The target was a DUF1579 domain-containing protein from Pseudomonadota: MNADMRKQHAWLMQWVGQWRYEFEGTCGPGAEAQIHRGTETVRALGDAWLLCEGRGEMPETDDTQTLMTLGYDPLQACVVGSWIGSMMTHFWVYRGEIDLHANRLTLDAEGPSFSVPGRMARYRDTIELPAPDRRVLSARVLGDDGVWRDMMRAEYHRV

The starting design was a 65-residue minibinder: MEVVELTDEEVEEIRENSKGKPFPSPSGGPFYKVKETDDYKILVQIGPDENGKPRAIVYVIPKRR

Modelled complex:
């Protein structure tokens, strides 16, 4: 396979380890922001895949658990993956690209629209590695008006 | 799964009675568990519609036996 595939896989493998995160979610105008914390274990499945297992901080209900998979698929020439969480029933399917120069992964997905029941909307996650021990996730949803609206930003720190 | 428009009062009531904690995801947060019985639970994600108004996506999840 080409040398670009090895670079893509190596970039993903940098995530392996234990992480603590904080993020702030918002829920519309006039709403007060809340800070939320948790942990994420990232493990390699062989040389090509990541398994990212997340859990919200205390006290635990089964409603704070997440699992993300990521890998570079050389036949599709893109990052592929999935995300599921114990708090919802939608299976998220990712397609994305790594900008090796910027240390940034962009993931596109479809998920339930906040505007119209039964419709899917476009979502985009951006995951940056500004340092070996720091990772930043931001997420946004595309409105029917063609405007991207921020949904959350999370900062991960290696434990 | 259902999308419901919320008033400011409804948003605040859900927050005050929070039964769950949000976490990083492609869908973002926050999520709230607003009801739980022996048979199922109802979880709500609040987020913006195309006008930035708060709306809820409601998930009804059957519990294991």

The site was a largely hydrophobic set of strands and loops. The binder's loop from Pro22 to Ser27 lay against target aromatics including Tyr21, Trp83 and Trp92, while its strands met the target's Met87, Met88 and Phe114 and the acidic Asp63. All structures and binding effects described here were computed, not measured.

The first variant, bearing isoleucine in place of Arg55, was predicted to stick to the target less well than its parent, meaning the best design so far. Arg55, in the binder's fourth strand, had rested on target Phe114. The variant could not be placed reliably, so a poor fit of the branched side chain is only a guess.

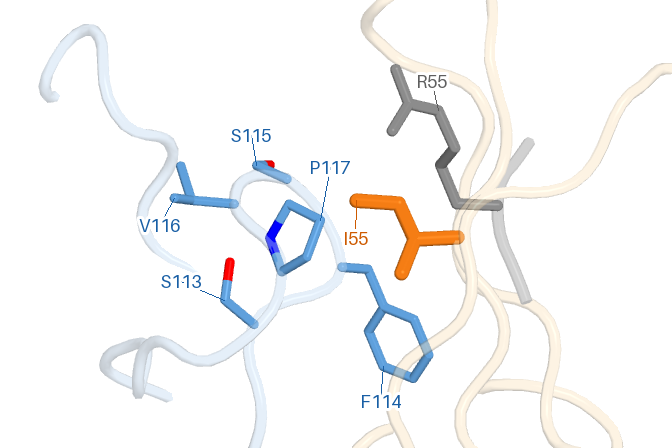
Isoleucine (orange) in place of Arg55 (gray), with target residues including Phe114 in blue. Dashes in these pictures mark polar contacts in a single prediction; the description keeps to bonds found in a majority of the models.

Threonine in place of Ser25, with alanine in place of both Gly47 and Arg55: predicted binding deteriorated. In the parent, Ser25 lay against target Trp83, Gly47 grazed target Phe114 and Arg55 leaned on that same ring. No dependable structure emerged, and no single replacement could be blamed.

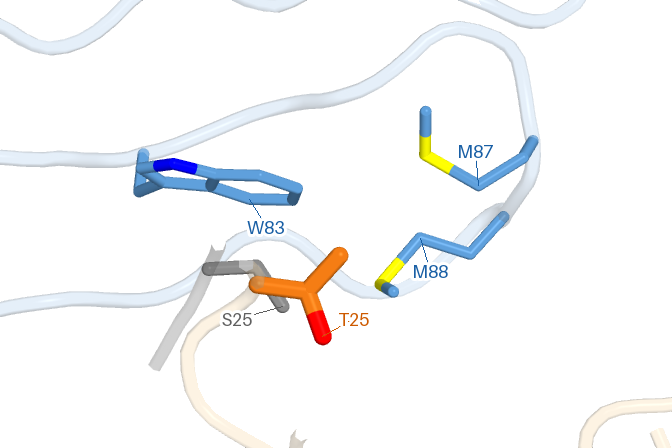
Threonine in place of Ser25, near target Trp83, Met87 and Met88.

Per the model, lysine in place of Gln45 probably impaired recognition of the target. This third-strand glutamine had touched target Phe114. The lysine's contacts were uncertain, but a charge may be costly in such hydrophobic surroundings.

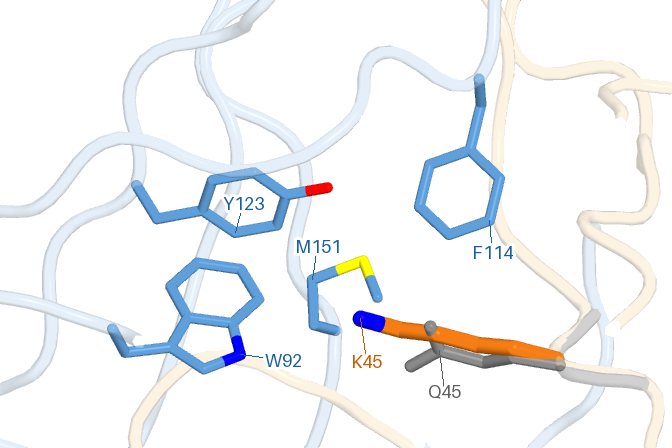
Lysine in place of Gln45, with target Trp92, Phe114, Tyr123 and Met151.

For aspartate in place of Glu50, computed binding was essentially unaltered, and the parent was retained. Both loop residues made backbone hydrogen bonds to target Ser115 and Arg149. The shorter aspartate added a hydrogen bond to the backbone of target Asp144, but lay near the negative charges of both that residue and target Asp145, so gain and repulsion may have cancelled.

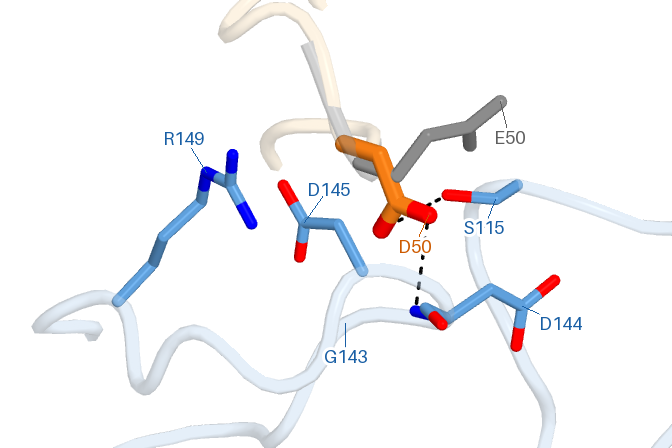
Aspartate in place of Glu50, with target Ser115, Asp144, Asp145 and Arg149.

The binder bearing leucine in place of Lys33, aspartate in place of Asn51 and tyrosine in place of Ile57 was predicted to stick far worse than the parent. Lys33 had formed a salt bridge with target Asp63, Asn51 had brushed target Arg149, and Ile57 had sat against target Pro112 and Phe114. Lost charge pairing or crowding could have contributed, though there was no trustworthy structure to check.

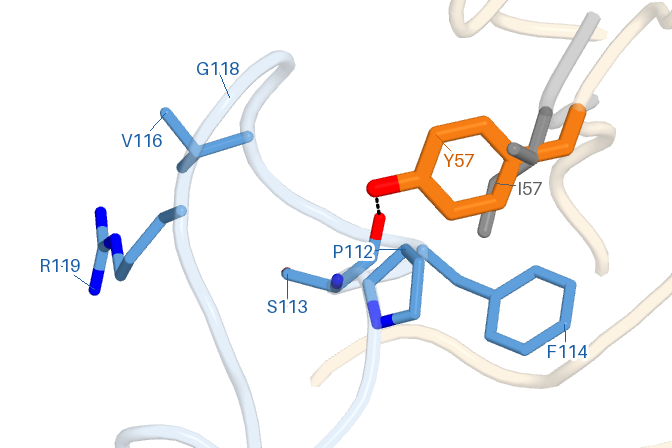
Tyrosine in place of Ile57, near target Pro112 and Phe114.

Lysine in place of Arg15: modelled binding held steady, and the parent stayed. This helix residue traded contact with target Ala31 for target Cys27, suggesting that another long, positive side chain could serve here.

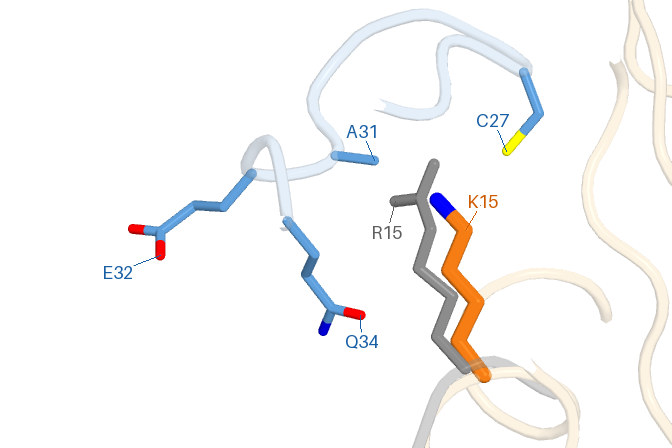
Lysine in place of Arg15, near target Cys27 and Ala31.

According to the model, glutamate in place of Val3 probably impaired recognition. The first-strand valine had nestled against target Phe114 and Pro117. A carboxylate would presumably suit those nonpolar rings poorly, although its position remained unresolved.

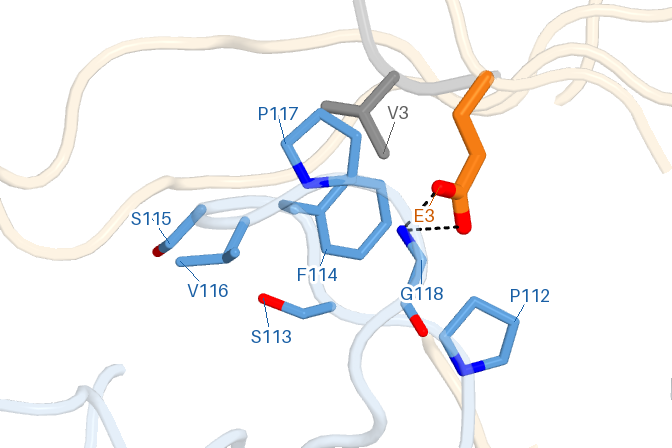
Glutamate in place of Val3, near target Phe114 and Pro117.

Arginine in place of Lys41 gave about the same computed binding and was not kept. From the third strand, it preserved the salt bridge with target Asp63 and added a hydrogen bond to the backbone of target Ser86. The shared positive charge seemed to matter more than the extra bond.

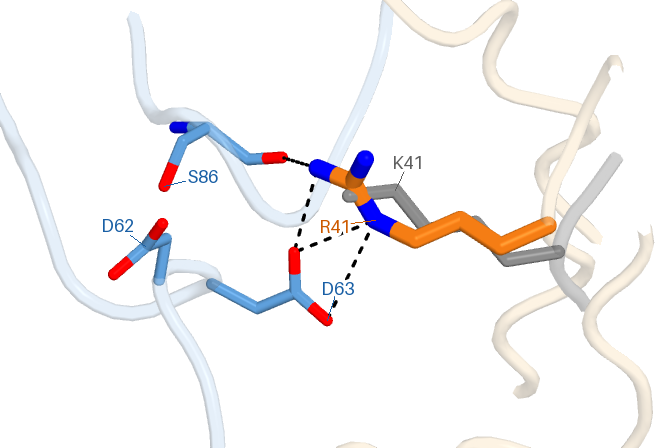
Arginine in place of Lys41, with target Asp63 and Ser86.

With tyrosine in place of Pro24, phenylalanine in place of Ser25 and leucine in place of Tyr59, the binder was expected to stick far worse. Pro24 had fitted against target Tyr21, Phe23, Ala154 and Tyr156, Ser25 against target Trp83, and Tyr59 against target Met88 and Thr89. Two new rings may have overfilled the space around the loop, but the arrangement was uncertain and the replacements were not tested separately.

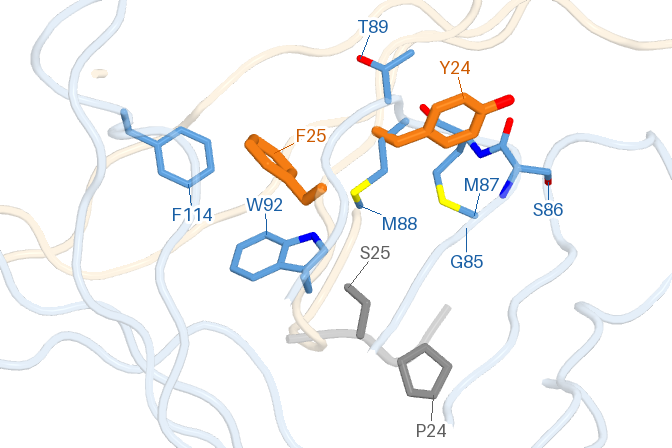
Tyrosine and phenylalanine in place of Pro24 and Ser25, laid onto the parent's pose, with target Met87, Met88 and Trp92.

Aspartate in place of Pro30: predicted binding improved, and this variant became the parent. The loop proline had rested on target Cys27, whereas aspartate only skimmed target Gly25, Thr26 and Cys27. Elsewhere, binder Glu50 gained a hydrogen bond to the backbone of target Asp144, while some packing was lost. These contacts did not clearly explain the gain.

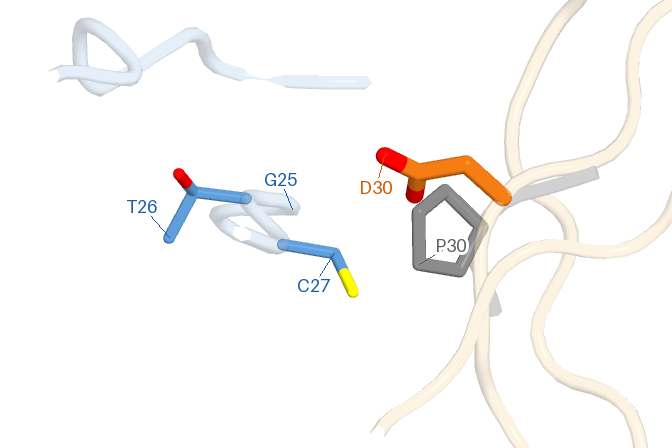
Aspartate in place of Pro30, beside target Gly25, Thr26 and Cys27.

Per the model, leucine in place of Lys21 probably enhanced recognition greatly, and it was carried forward. The loop lysine had scarcely reached target Met58; leucine lightly touched a wider patch including target Phe23, Met58, Thr64 and Met87. Binder Lys19 gained a salt bridge with target Glu60, and binder Pro22 a backbone hydrogen bond to target Tyr21. A nonpolar side chain may have let the whole loop settle better.

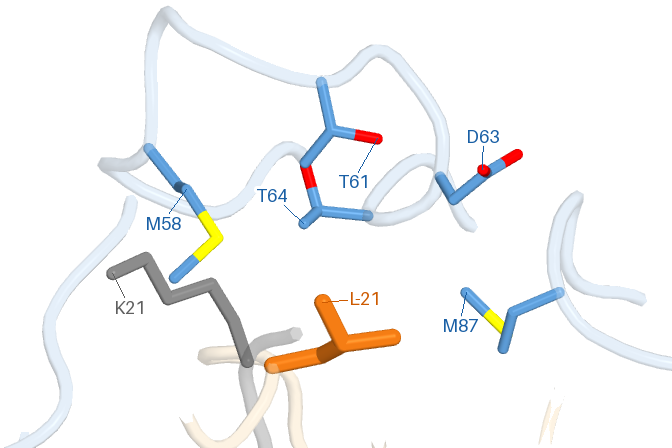
Leucine in place of Lys21, with target Met58, Thr64 and Met87.

For asparagine in place of Gln45, aspartate in place of Glu50 and alanine in place of Arg55, computed binding was tighter, and all three entered the parent. The smaller Asn45 and Ala55 still contacted target Phe114, Asp50 added hydrogen bonds with target Ser115, Asp144 and Arg149, and binder Pro48 now met target Val141 and Arg149. Shorter side chains perhaps allowed a closer approach. Credit belonged to the set, since Asp50 alone had been neutral in an earlier parent and Ala55 had appeared in a losing combination.

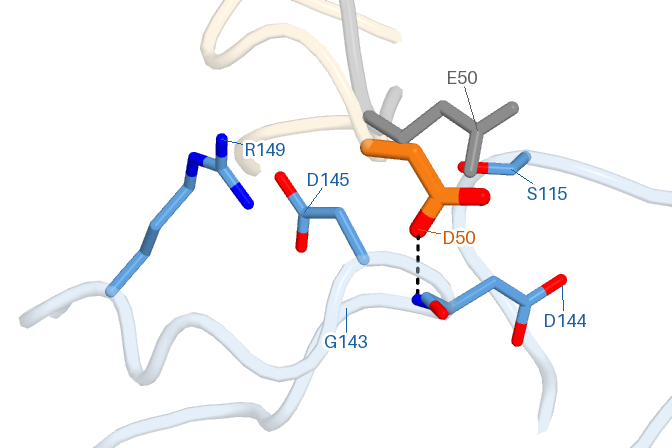
Aspartate in place of Glu50, with target Ser115, Gly143, Asp144 and Arg149.

The binder bearing glycine in place of Phe31 was predicted to stick far worse than this parent. The second-strand ring had covered target Met87 and Met88, whereas glycine made no lasting contact, and binder Phe23 also lost touch with target Thr64 and Thr66. Methionines pair well with aromatic rings, and this ring appeared to be an anchor.

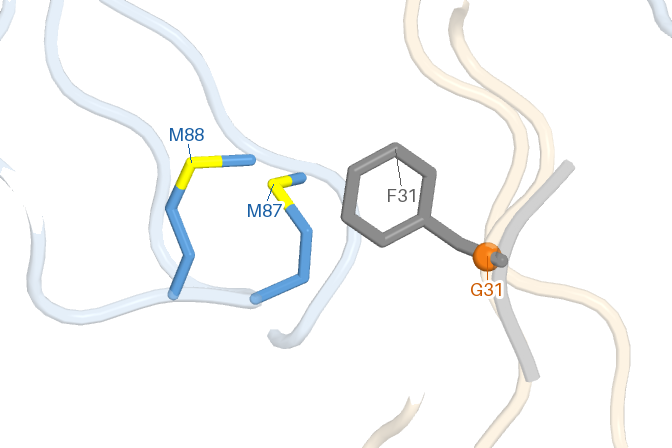
Glycine in place of Phe31, with target Met87 and Met88.

Serine in place of Arg15: modelled binding deteriorated sharply. In this parent the arginine lay against target Thr26; the variant had no well-defined placement. Since lysine had been tolerated earlier, length or positive charge may matter, though that one contact hardly explained so large a loss.

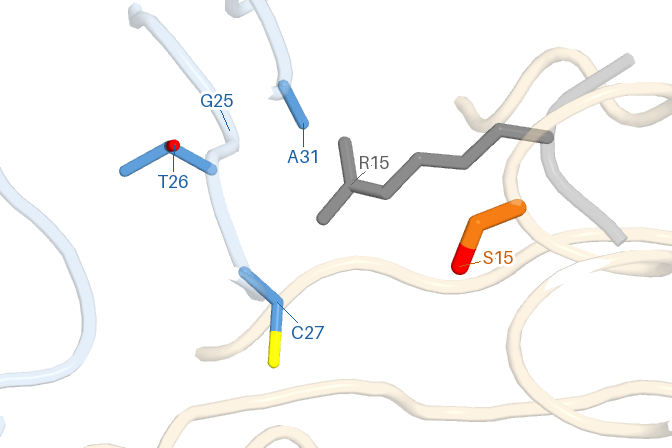
Serine in place of Arg15, laid onto the parent's pose, near target Thr26 and Cys27.

According to the model, tyrosine in place of Asp49 probably left recognition intact, and the parent was unchanged. The third-strand aspartate had touched target Ser115, while tyrosine met target Gly28 and Pro29. Binder Asp30 gained a backbone hydrogen bond with target Gly25 as binder Asp50 lost backbone bonds involving target Ser115 and Asp144, apparently an even trade.

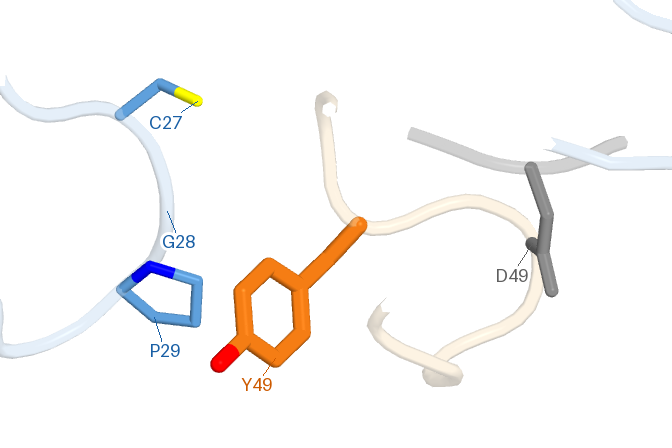
Tyrosine in place of Asp49, with the parent laid onto the new pose, near target Gly28 and Pro29.

Tyrosine in place of Ile46 gave much weaker computed binding. The third-strand isoleucine had only grazed target Phe114, so lost contact explained little. The larger ring may not have fitted, but no reliable structure showed this.

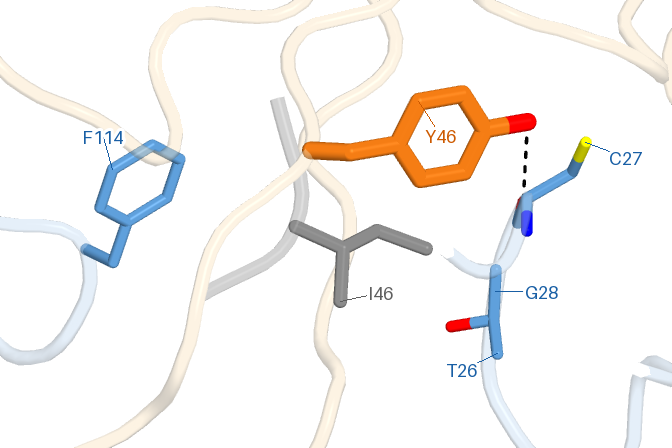
Tyrosine in place of Ile46, with target Cys27 and Phe114.

With serine in place of Asp50, glycine in place of Ala55 and aspartate in place of Tyr59, the binder was expected to stick far worse. The replacements put at risk, respectively, hydrogen bonds around target Ser115, contact with target Phe114 and cover for target Met88 and Thr89. The complex was too uncertain to show which mattered.

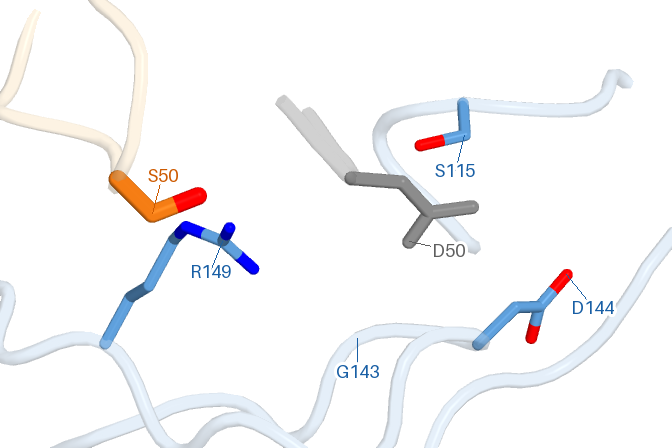
Serine in place of Asp50, laid onto the parent's pose, with target Ser115, Asp144 and Arg149.

Serine in place of Arg15, tyrosine in place of Asn45 and tryptophan in place of Asp49: predicted binding deteriorated greatly. The original residues had met target Thr26, Phe114 and Ser115, respectively, and the new contacts could not be established. Ser15 alone had already been very damaging, so the two aromatics could not be judged.

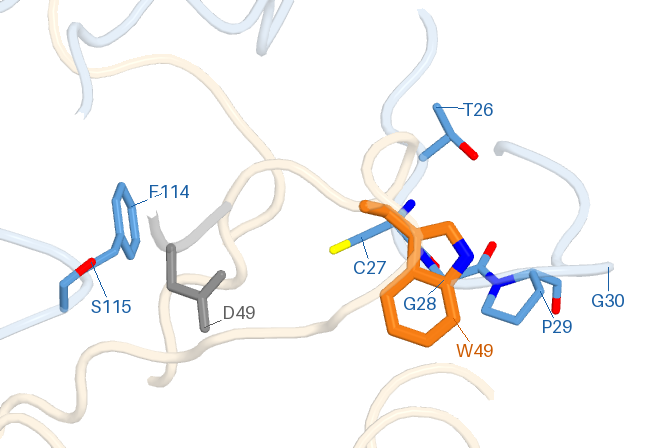
Tryptophan in place of Asp49, laid onto the parent's pose, near target Pro29, Phe114 and Ser115.

The best design, predicted to bind far better than the start, carried Leu21, Asp30, Asn45, Asp50 and Ala55: MEVVELTDEEVEEIRENSKGLPFPSPSGGDFYKVKETDDYKILVNIGPDDNGKPAAIVYVIPKRR

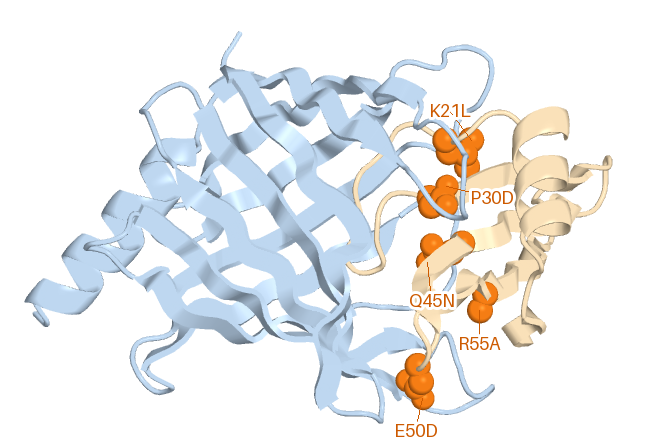
The final complex, with the target pale blue, the binder pale orange and side chains that differ from the start as orange spheres.

Overall, the predictions favored a binder that covered the target's hydrophobic surface with closely fitting side chains. That meant leucine at 21 beside an unchanged loop from Pro22 to Ser27, a ring at 31 over target Met87 and Met88, and Tyr59 nearby. Around target Phe114, the favored design had nonpolar Val3 and Ile57 and compact Asn45 and Ala55, the latter pair adopted together with the hydrogen-bonding Asp50. It also had aspartate at 30, a long positive side chain at 15, and positive charges at 33 and 41 facing target Asp63. The predictions argued against glutamate at 3, lysine at 45, tyrosine at 46, isoleucine at 55 and cutting back the side chains at 15 or 31. Large rings at 24 and 25 were also suspect, though tested only in combination.